Substitutions in a minibinder against a bacterial rRNA methyltransferase

The surface that the binder covers is mostly helical, with exposed aromatic and aliphatic side chains interspersed with asparagines. It belongs to a bacterial rRNA (guanine-N(2)-)-methyltransferase, possibly a single domain of the enzyme. The structures and effects described here are model predictions, untested at the bench.

Target: MCSPALHWILARFFLQHLPHDIEGEIVDLGCGNGVIGLQALEQNPQAEVLFVDESYMAVASSQLNVELNRPQDLACCQFRVNNVLSGFPSDRLHAVLCNPPFHQQHAVTDHLAWQMLRDAKRCLQYGGELRIVGNRHLGYHQKMKKLFGNCELVASNAKFVVLRSVKLR

Starting binder, 87 residues: NSESSEEEKKKVKEFLKRLIKKLDEFIKELSGEEKEEAKELKKLVKEFKKSEKSYNFKELFKKARKYPKVYPLFVFLSMDIMMEMLQ

Predicted starting complex, target first:
Amino acid sequence: MCSPALHWILARFFLQHLPHDIEGEIVDLGCGNGVIGLQALEQNPQAEVLFVDESYMAVASSQLNVELNRPQDLACCQFRVNNVLSGFPSDRLHAVLCNPPFHQQHAVTDHLAWQMLRDAKRCLQYGGELRIVGNRHLGYHQKMKKLFGNCELVASNAKFVVLRSVKLR
Amino acid sequence: NSESSEEEKKKVKEFLKRLIKKLDEFIKELSGEEKEEAKELKKLVKEFKKSEKSYNFKELFKKARKYPKVYPLFVFLSMDIMMEMLQ
Repeated sequence: MCSPALHWILARFFLQHLPHDIEGEIVDLGCGNGVIGLQALEQNPQAEVLFVDESYMAVASSQLNVELNRPQDLACCQFRVNNVLSGFPSDRLHAVLCNPPFHQQHAVTDHLAWQMLRDAKRCLQYGGELRIVGNRHLGYHQKMKKLFGNCELVASNAKFVVLRSVKLR
Repeated sequence: NSESSEEEKKKVKEFLKRLIKKLDEFIKELSGEEKEEAKELKKLVKEFKKSEKSYNFKELFKKARKYPKVYPLFVFLSMDIMMEMLQ
């Protein structure tokens, strides 16, 4: 279960620990209101950002967010309604940024968590990274290490972690 | 057309009402300069709502940037409310 205050605090923590100087394609996976992808544009001026969510309303909100806050970057953005990254080309993305959805269903099922991780790995180029924020107790570190063979703790606090895995193989 | 414009004004007024309510909830939990900036931002939103002019959101966001400690929260809340109202 996620209150609005908790949803904001989690997003704020992730915003503080996003990558810099990525060139190429970054996906804001499960983009919601678009704040993660918006900050990615700010910190990665050479990147293109793809805002992806299963919700038409989330994608519309993300597009409006860029229009209101960084209209000069619209040409570097794509906005797509999609089931995770189904149908996206393999081995193309430089980074996938994910704040796993728990705001509407209060919990992410184990099956959905694995689908997100597998899709991200498939679509990342070699050397590309997956970066995830989540509750410390949700077990993403173990899943990411199993799937990618590596998982770095980028940041942590009492409640949350930011984790990073690189596609090496 | 004027009927579409009036319906749009009603939706904007509802959006601003919800935004003010959410800001009030967060202000109660803030302290220091963050709280003071949030109070000024709330005042800005209230004045924007009262203007009853064309409701230029780009101008609202531009003015809100003057409060950098709470601008990220303002963006987060605004875009969440807009997303909810698109349904």

The binder's fourth helix lies across the target from W8 past N33 to M57, while its first helix meets W8 and its third meets L68 and N69. Each step is made on the working design, the best so far, and compared with it.

Step 1 is F76H. Binder F76, on the fourth helix, rests against target H7, W8, A11, N33 and V35. F76H appears, in the prediction, to impair binding severely. No reliable pose emerges, so the histidine's contacts are unknown. In this background, a smaller, more polar ring may be a poor replacement for phenylalanine.

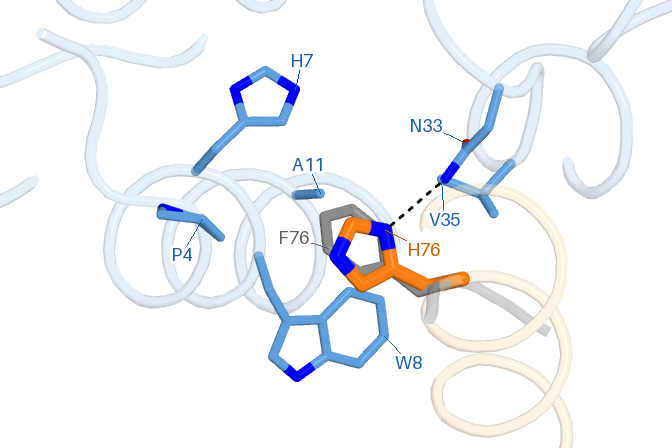
F76H near target H7, W8, A11, N33 and V35, with the old side chain gray, the new one orange and target residues blue. The close-ups each come from a single predicted structure, whose polar contacts are dashed; the text goes by what most predictions agree on, which may be fewer bonds.

Step 2, F76Y, adds a hydroxyl to the same ring between target W8, N33 and V35. The way I see it, F76Y is a large loss for predicted binding. Again the binder cannot be placed with confidence. The site may lack room or a partner for the hydroxyl.

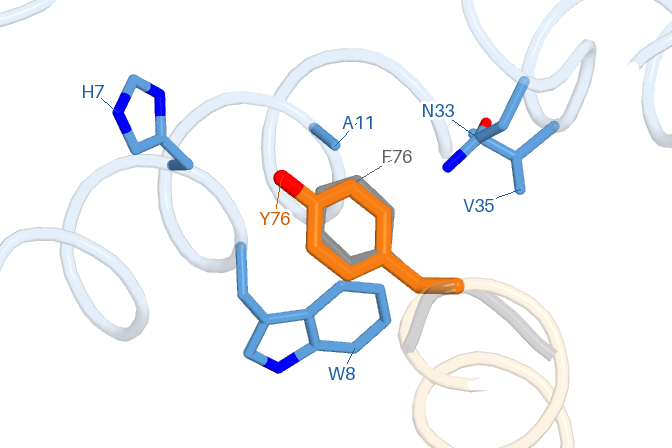
F76Y with target H7, W8, A11, N33 and V35.

Step 3 is L73I, at a binder leucine that leans on target W8. Note on L73I: predicted binding goes down. Isoleucine still touches W8, and binder P72 joins it, but binder M79 loses target L68. Branching nearer the backbone may shift how the helix sits.

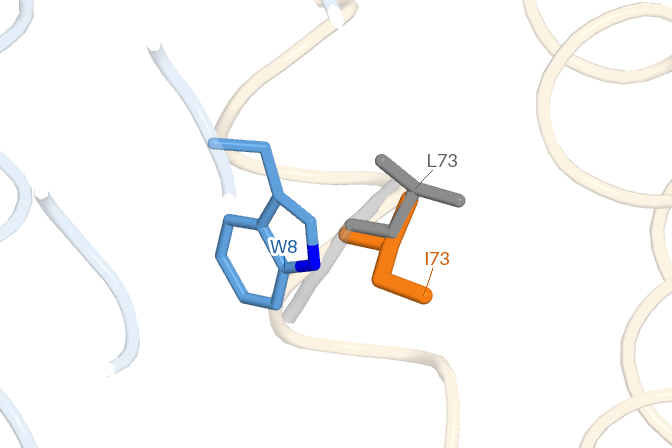
L73I beside target W8.

Step 4 is L86M, near the end of the fourth helix, where leucine touches target M57. For the L86M variant, the interface is predicted to bind better. Methionine keeps M57 and adds A60, probably because its longer, flexible chain reaches further along the target helix. Elsewhere, binder P72 meets W8 and the F76 backbone hydrogen-bonds to N33, while binder M83 leaves G32. L86M enters the working design.

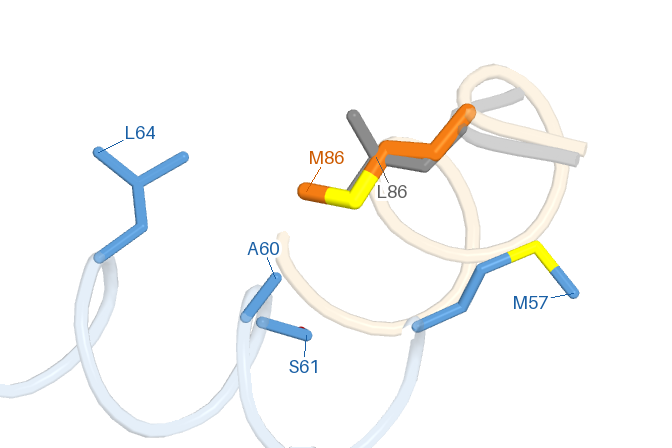
L86M with target M57, A60, S61 and L64.

Step 5 tries F76H on this new background, where phenylalanine has its earlier contacts plus the backbone bond to target N33. With F76H applied, predicted binding is greatly reduced. Histidine touches W8 and hydrogen-bonds to N33 through both side chain and backbone, but gives up H7, A11 and V35. Binder D80 also fits less closely against N33. Here the added hydrogen bond seems not to repay the lost packing.

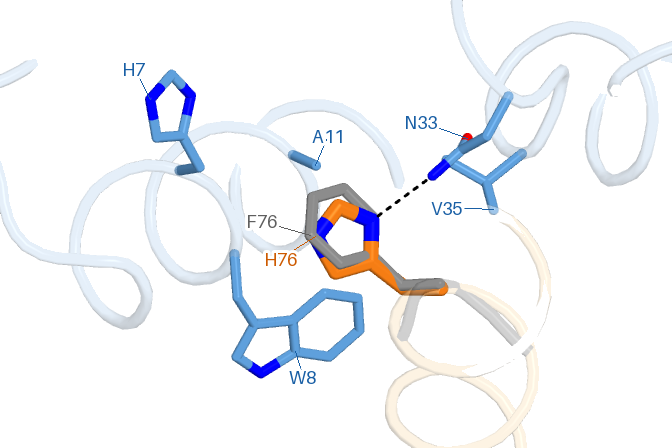
F76H with target H7, W8, A11, N33 and V35.

Step 6 is P72L, at a proline early in the fourth helix that touches target W8. P72L appears to improve modelled binding. Leucine contacts target L15 instead, and binder V75 comes against N69. A longer nonpolar side chain plausibly covers hydrophobic surface that proline cannot reach. P72L is carried forward.

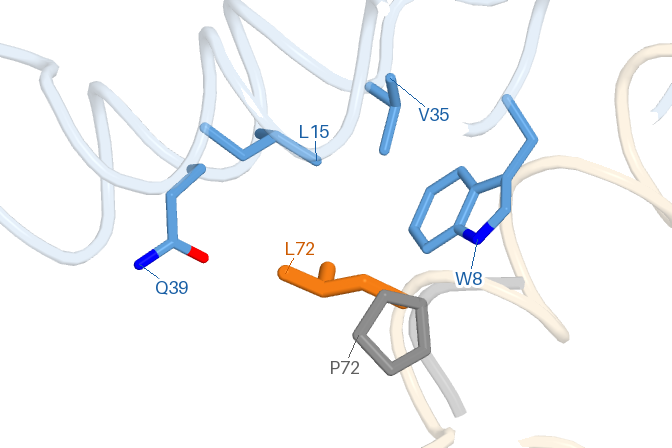
P72L among target W8, L15, V35 and Q39.

Step 7, F76L, puts an aliphatic side chain where the binder's ring meets target H7, W8, A11, N33 and V35. The way I see it, F76L is a heavy loss for predicted binding. The model gives no dependable arrangement of the complex. Hydrophobicity alone is evidently insufficient, and a flat ring may matter.

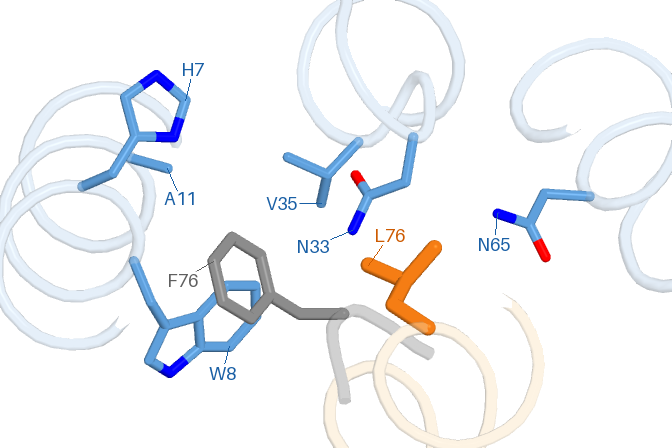
F76L with target H7, W8, A11, N33, V35 and N65.

Step 8 is F61L, on the third helix, where phenylalanine covers target L68 and N69. Note on F61L: computed binding goes down sharply. Leucine keeps both neighbours, but the fourth helix suffers: binder F76 loses A11, D80 loosens against N33, and M83 loses A58. New contacts from binder F26 to P4 and F57 to L68 do not compensate. The larger ring may hold the whole binder at a favorable angle.

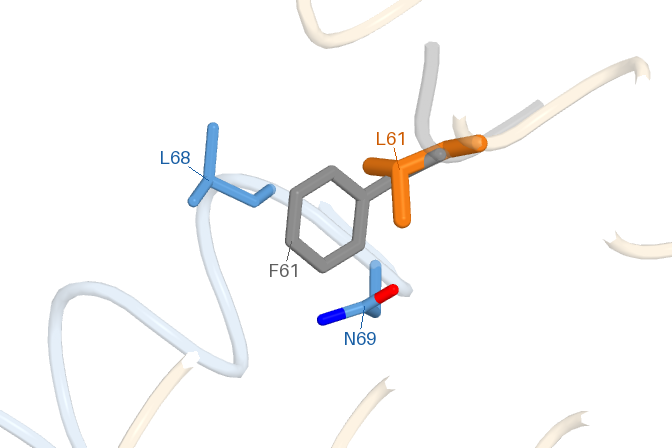
F61L against target L68 and N69.

Step 9 is L72N, replacing the binder leucine that touches target L15. For the L72N variant, the interface is expected to bind less well. Asparagine touches both W8 and L15, so a loss of neighbours is not the explanation. More likely, a polar amide suits this greasy patch less than leucine does.

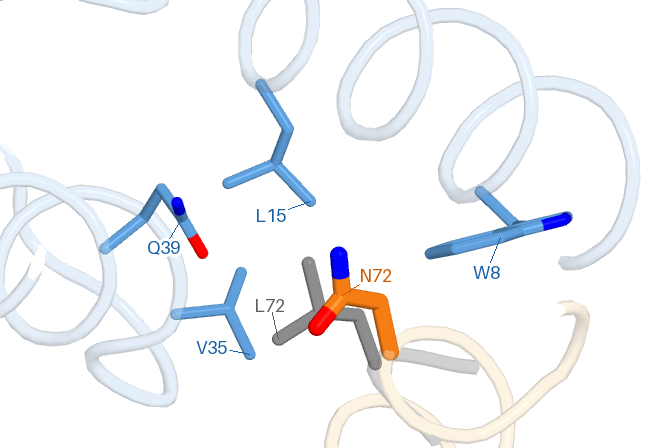
L72N among target W8, L15, V35 and Q39.

Step 10 is F61L+R65T+D80T+M82F. In the binder, F61 covers target L68 and N69, R65 hydrogen-bonds to the N69 backbone, D80 touches and hydrogen-bonds to N33, and M82 lies on L64 and L68. With these substitutions applied, predicted binding is much reduced. L61 keeps only L68, T65 has no lasting contact, T80 retains just the hydrogen bond, and F82 keeps only L64. Binder F76 also loses A11, and M86 loses A60. F61L is very damaging alone and could account for this, so the other three cannot be judged individually.

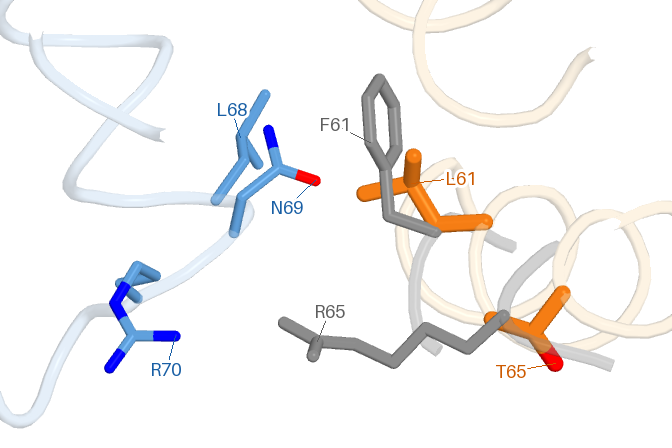
F61L and R65T with target L68, N69 and R70.

Step 11 is F57Y, at a third-helix ring that only grazes target L68. F57Y appears to have no real effect on predicted binding. Tyrosine sits more fully against L68, and binder F26 picks up P4. This edge position probably leaves the hydroxyl free to meet water. The working design keeps F57.

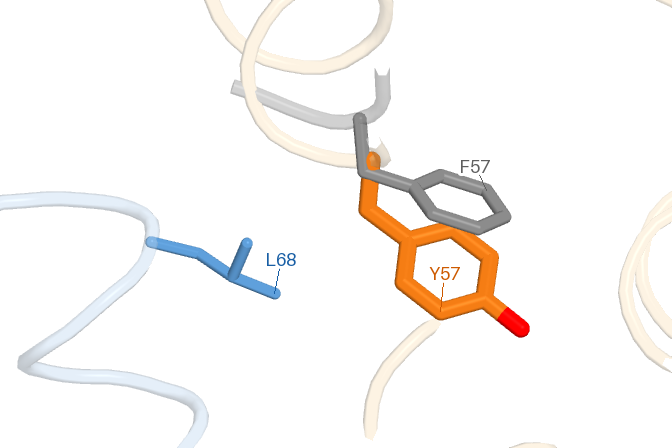
F57Y beside target L68.

Step 12 is F26I, on the first helix, where phenylalanine touches target A5 and W8. The way I see it, F26I is a non-event for computed binding. Isoleucine contacts P4 and A5 and leaves W8. Meanwhile binder E29 meets A5, and binder E34 hydrogen-bonds to W8 and touches R12, which may offset the missing ring. The substitution is not kept.

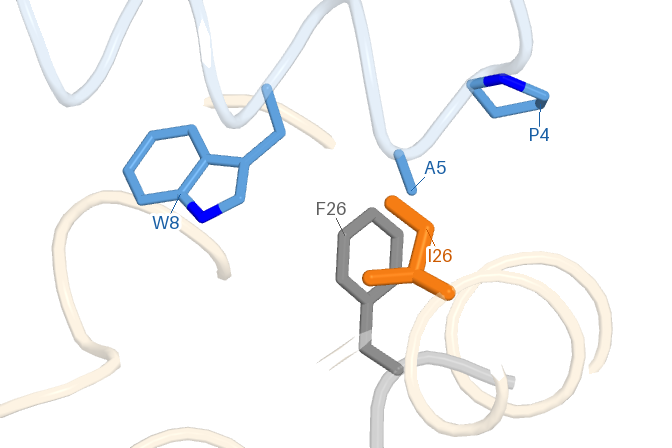
F26I with target P4, A5 and W8.

Step 13 is F26M+F48E+F76H+S78A. Binder F26 touches target A5 and W8, F76 sits among H7, W8, A11, N33 and V35, and neither F48 nor S78 has a persistent contact. Note on this combination: predicted binding goes up. H76 now lies against L6, W8, A11 and V35, hydrogen-bonds to the L6 backbone, and bonds to N33 through side chain and backbone. Binder M26, E29 and L30 gather on W8, and L72 gains V35, while E48 and A78 stay off the target. Some contacts go, including the M79 backbone bond to S61 and the M82 contact with L64.

Histidine alone fares badly at 76 on both earlier attempts, so its surroundings seem decisive. A rearrangement around W8 may let it pack and satisfy both ring nitrogens at once. No substitution can be credited individually, and P72L has also arrived since those attempts. All four enter the working design.

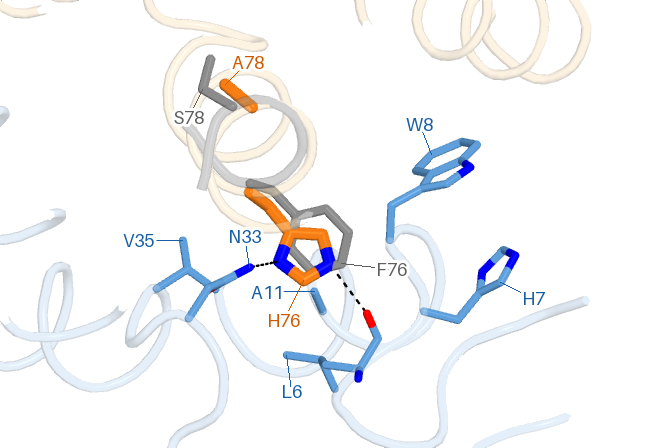
F76H and S78A with target L6, H7, W8, A11, N33 and V35.

Step 14, F61E, places a charge where the binder's ring covers target L68 and N69. For the F61E variant, the interface is predicted to bind far worse. Glutamate only brushes N69, and binder Y71 loses its hydrogen bond to that residue. Further away, binder E29 and L30 leave W8 as M26 gains P4 and A5. As with leucine, removing the ring seems to disturb the whole fit, and a carboxylate is also poor cover for L68.

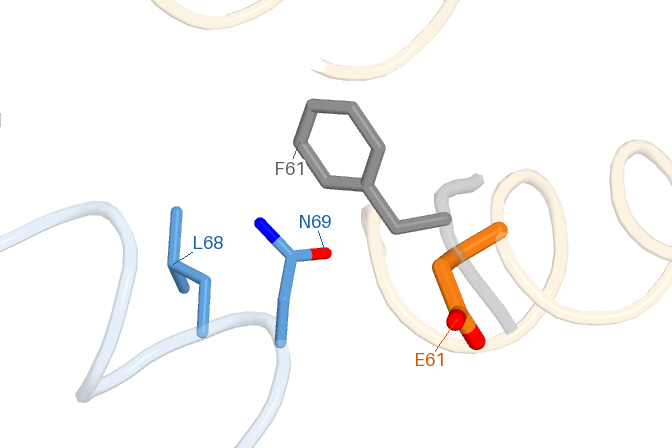
F61E near target L68 and N69.

Step 15 is M82L, at a binder methionine touching target L68. With M82L applied, predicted binding is about maintained. Leucine makes no consistent contact, which suggests that this one is dispensable, perhaps because binder F61 and M79 also cover L68. The working design retains M82.

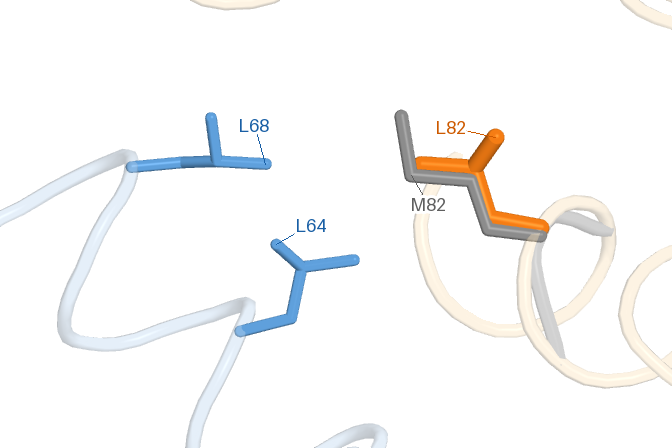
M82L near target L64 and L68.

Step 16 is K58V+L73Y+M79Q+M86F. Binder K58 skims target E67, L68 and P71, L73 touches W8 and R12, M79 lies among N33, L64, N65 and L68, and M86 meets M57 and S61. The set appears to impair modelled binding severely. No trustworthy pose results, and the cause cannot be isolated. A polar amide at the enclosed position 79 and bulky rings at 73 and 86 are all plausible contributors.

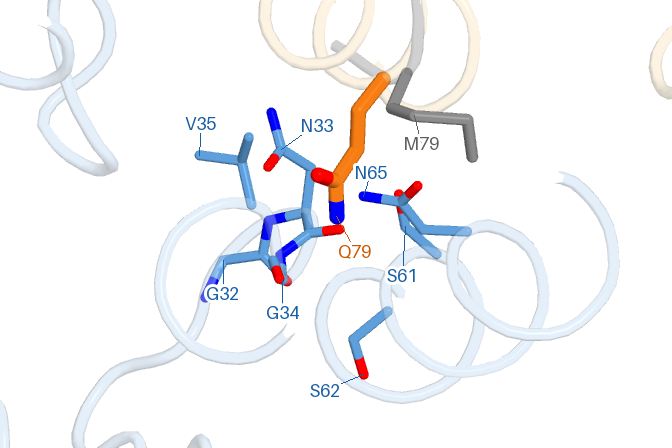
M79Q, laid onto the earlier design's pose, with target N33, V35, S61 and N65.

Step 17 is K13Q, at a first-helix lysine that does not engage the target. The way I see it, K13Q makes no appreciable difference to predicted binding. Glutamine is equally remote, as fits an exchange of polar residues outside the interface. It is not adopted.

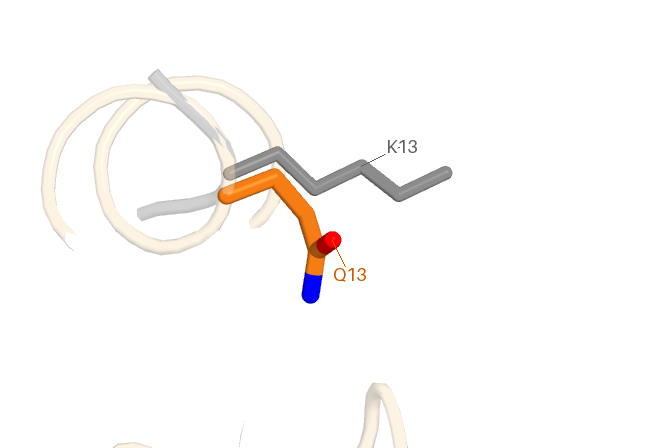
K13Q, with no target residue close enough to be drawn.

Step 18 is S5T, near the binder's N terminus and also clear of the target. Note on S5T: computed binding stays about the same. Threonine makes no contact either. Binder H76 loses A11, a distant change with no evident explanation. S5 stays.

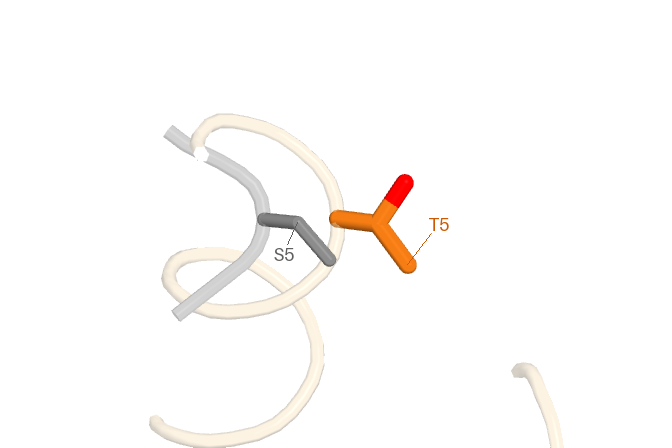
S5T, with no target residue near enough to show.

The best design overall comes from step 13 and carries F26M+F48E+P72L+F76H+S78A+L86M. It is predicted to bind far better than the start, with a confidently modelled interface.

Final binder: NSESSEEEKKKVKEFLKRLIKKLDEMIKELSGEEKEEAKELKKLVKEEKKSEKSYNFKELFKKARKYPKVYLLFVHLAMDIMMEMMQ

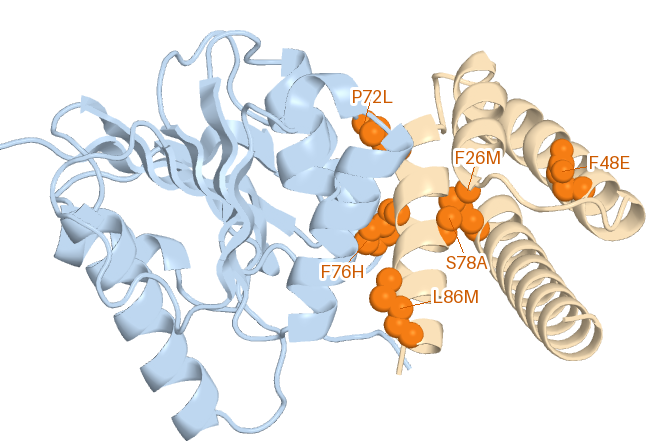
The final complex, with the target pale blue, the binder pale orange and side chains that differ from the start as orange spheres.

For this target, the predictions favor a helix that joins the patches around W8, L68 and M57 with largely nonpolar side chains. Near target W8, L15 and V35, they prefer leucine at binder 72 over proline or asparagine, and leucine at 73 over isoleucine. Position 76 needs a well-fitted ring: phenylalanine in the earlier backgrounds, or histidine in the company of M26, E48, L72 and A78, where it both packs and hydrogen-bonds to target L6 and N33. Over target L68 and N69, phenylalanine at 61 is strongly favored, and at M57, methionine at 86 does better than leucine.

Binder M79 and M83 fill the stretch between these patches. Polar support comes from D80 at target N33, R65 and Y71 at N69, and a salt bridge from E34 to R12, though none of these residues is varied alone. Positions 5, 13, 26, 57 and 82 tolerate the single substitutions tried, without gain. The predictions argue against leucine or glutamate at 61, tyrosine or leucine at 76, and histidine at 76 without surroundings that let it keep its packing.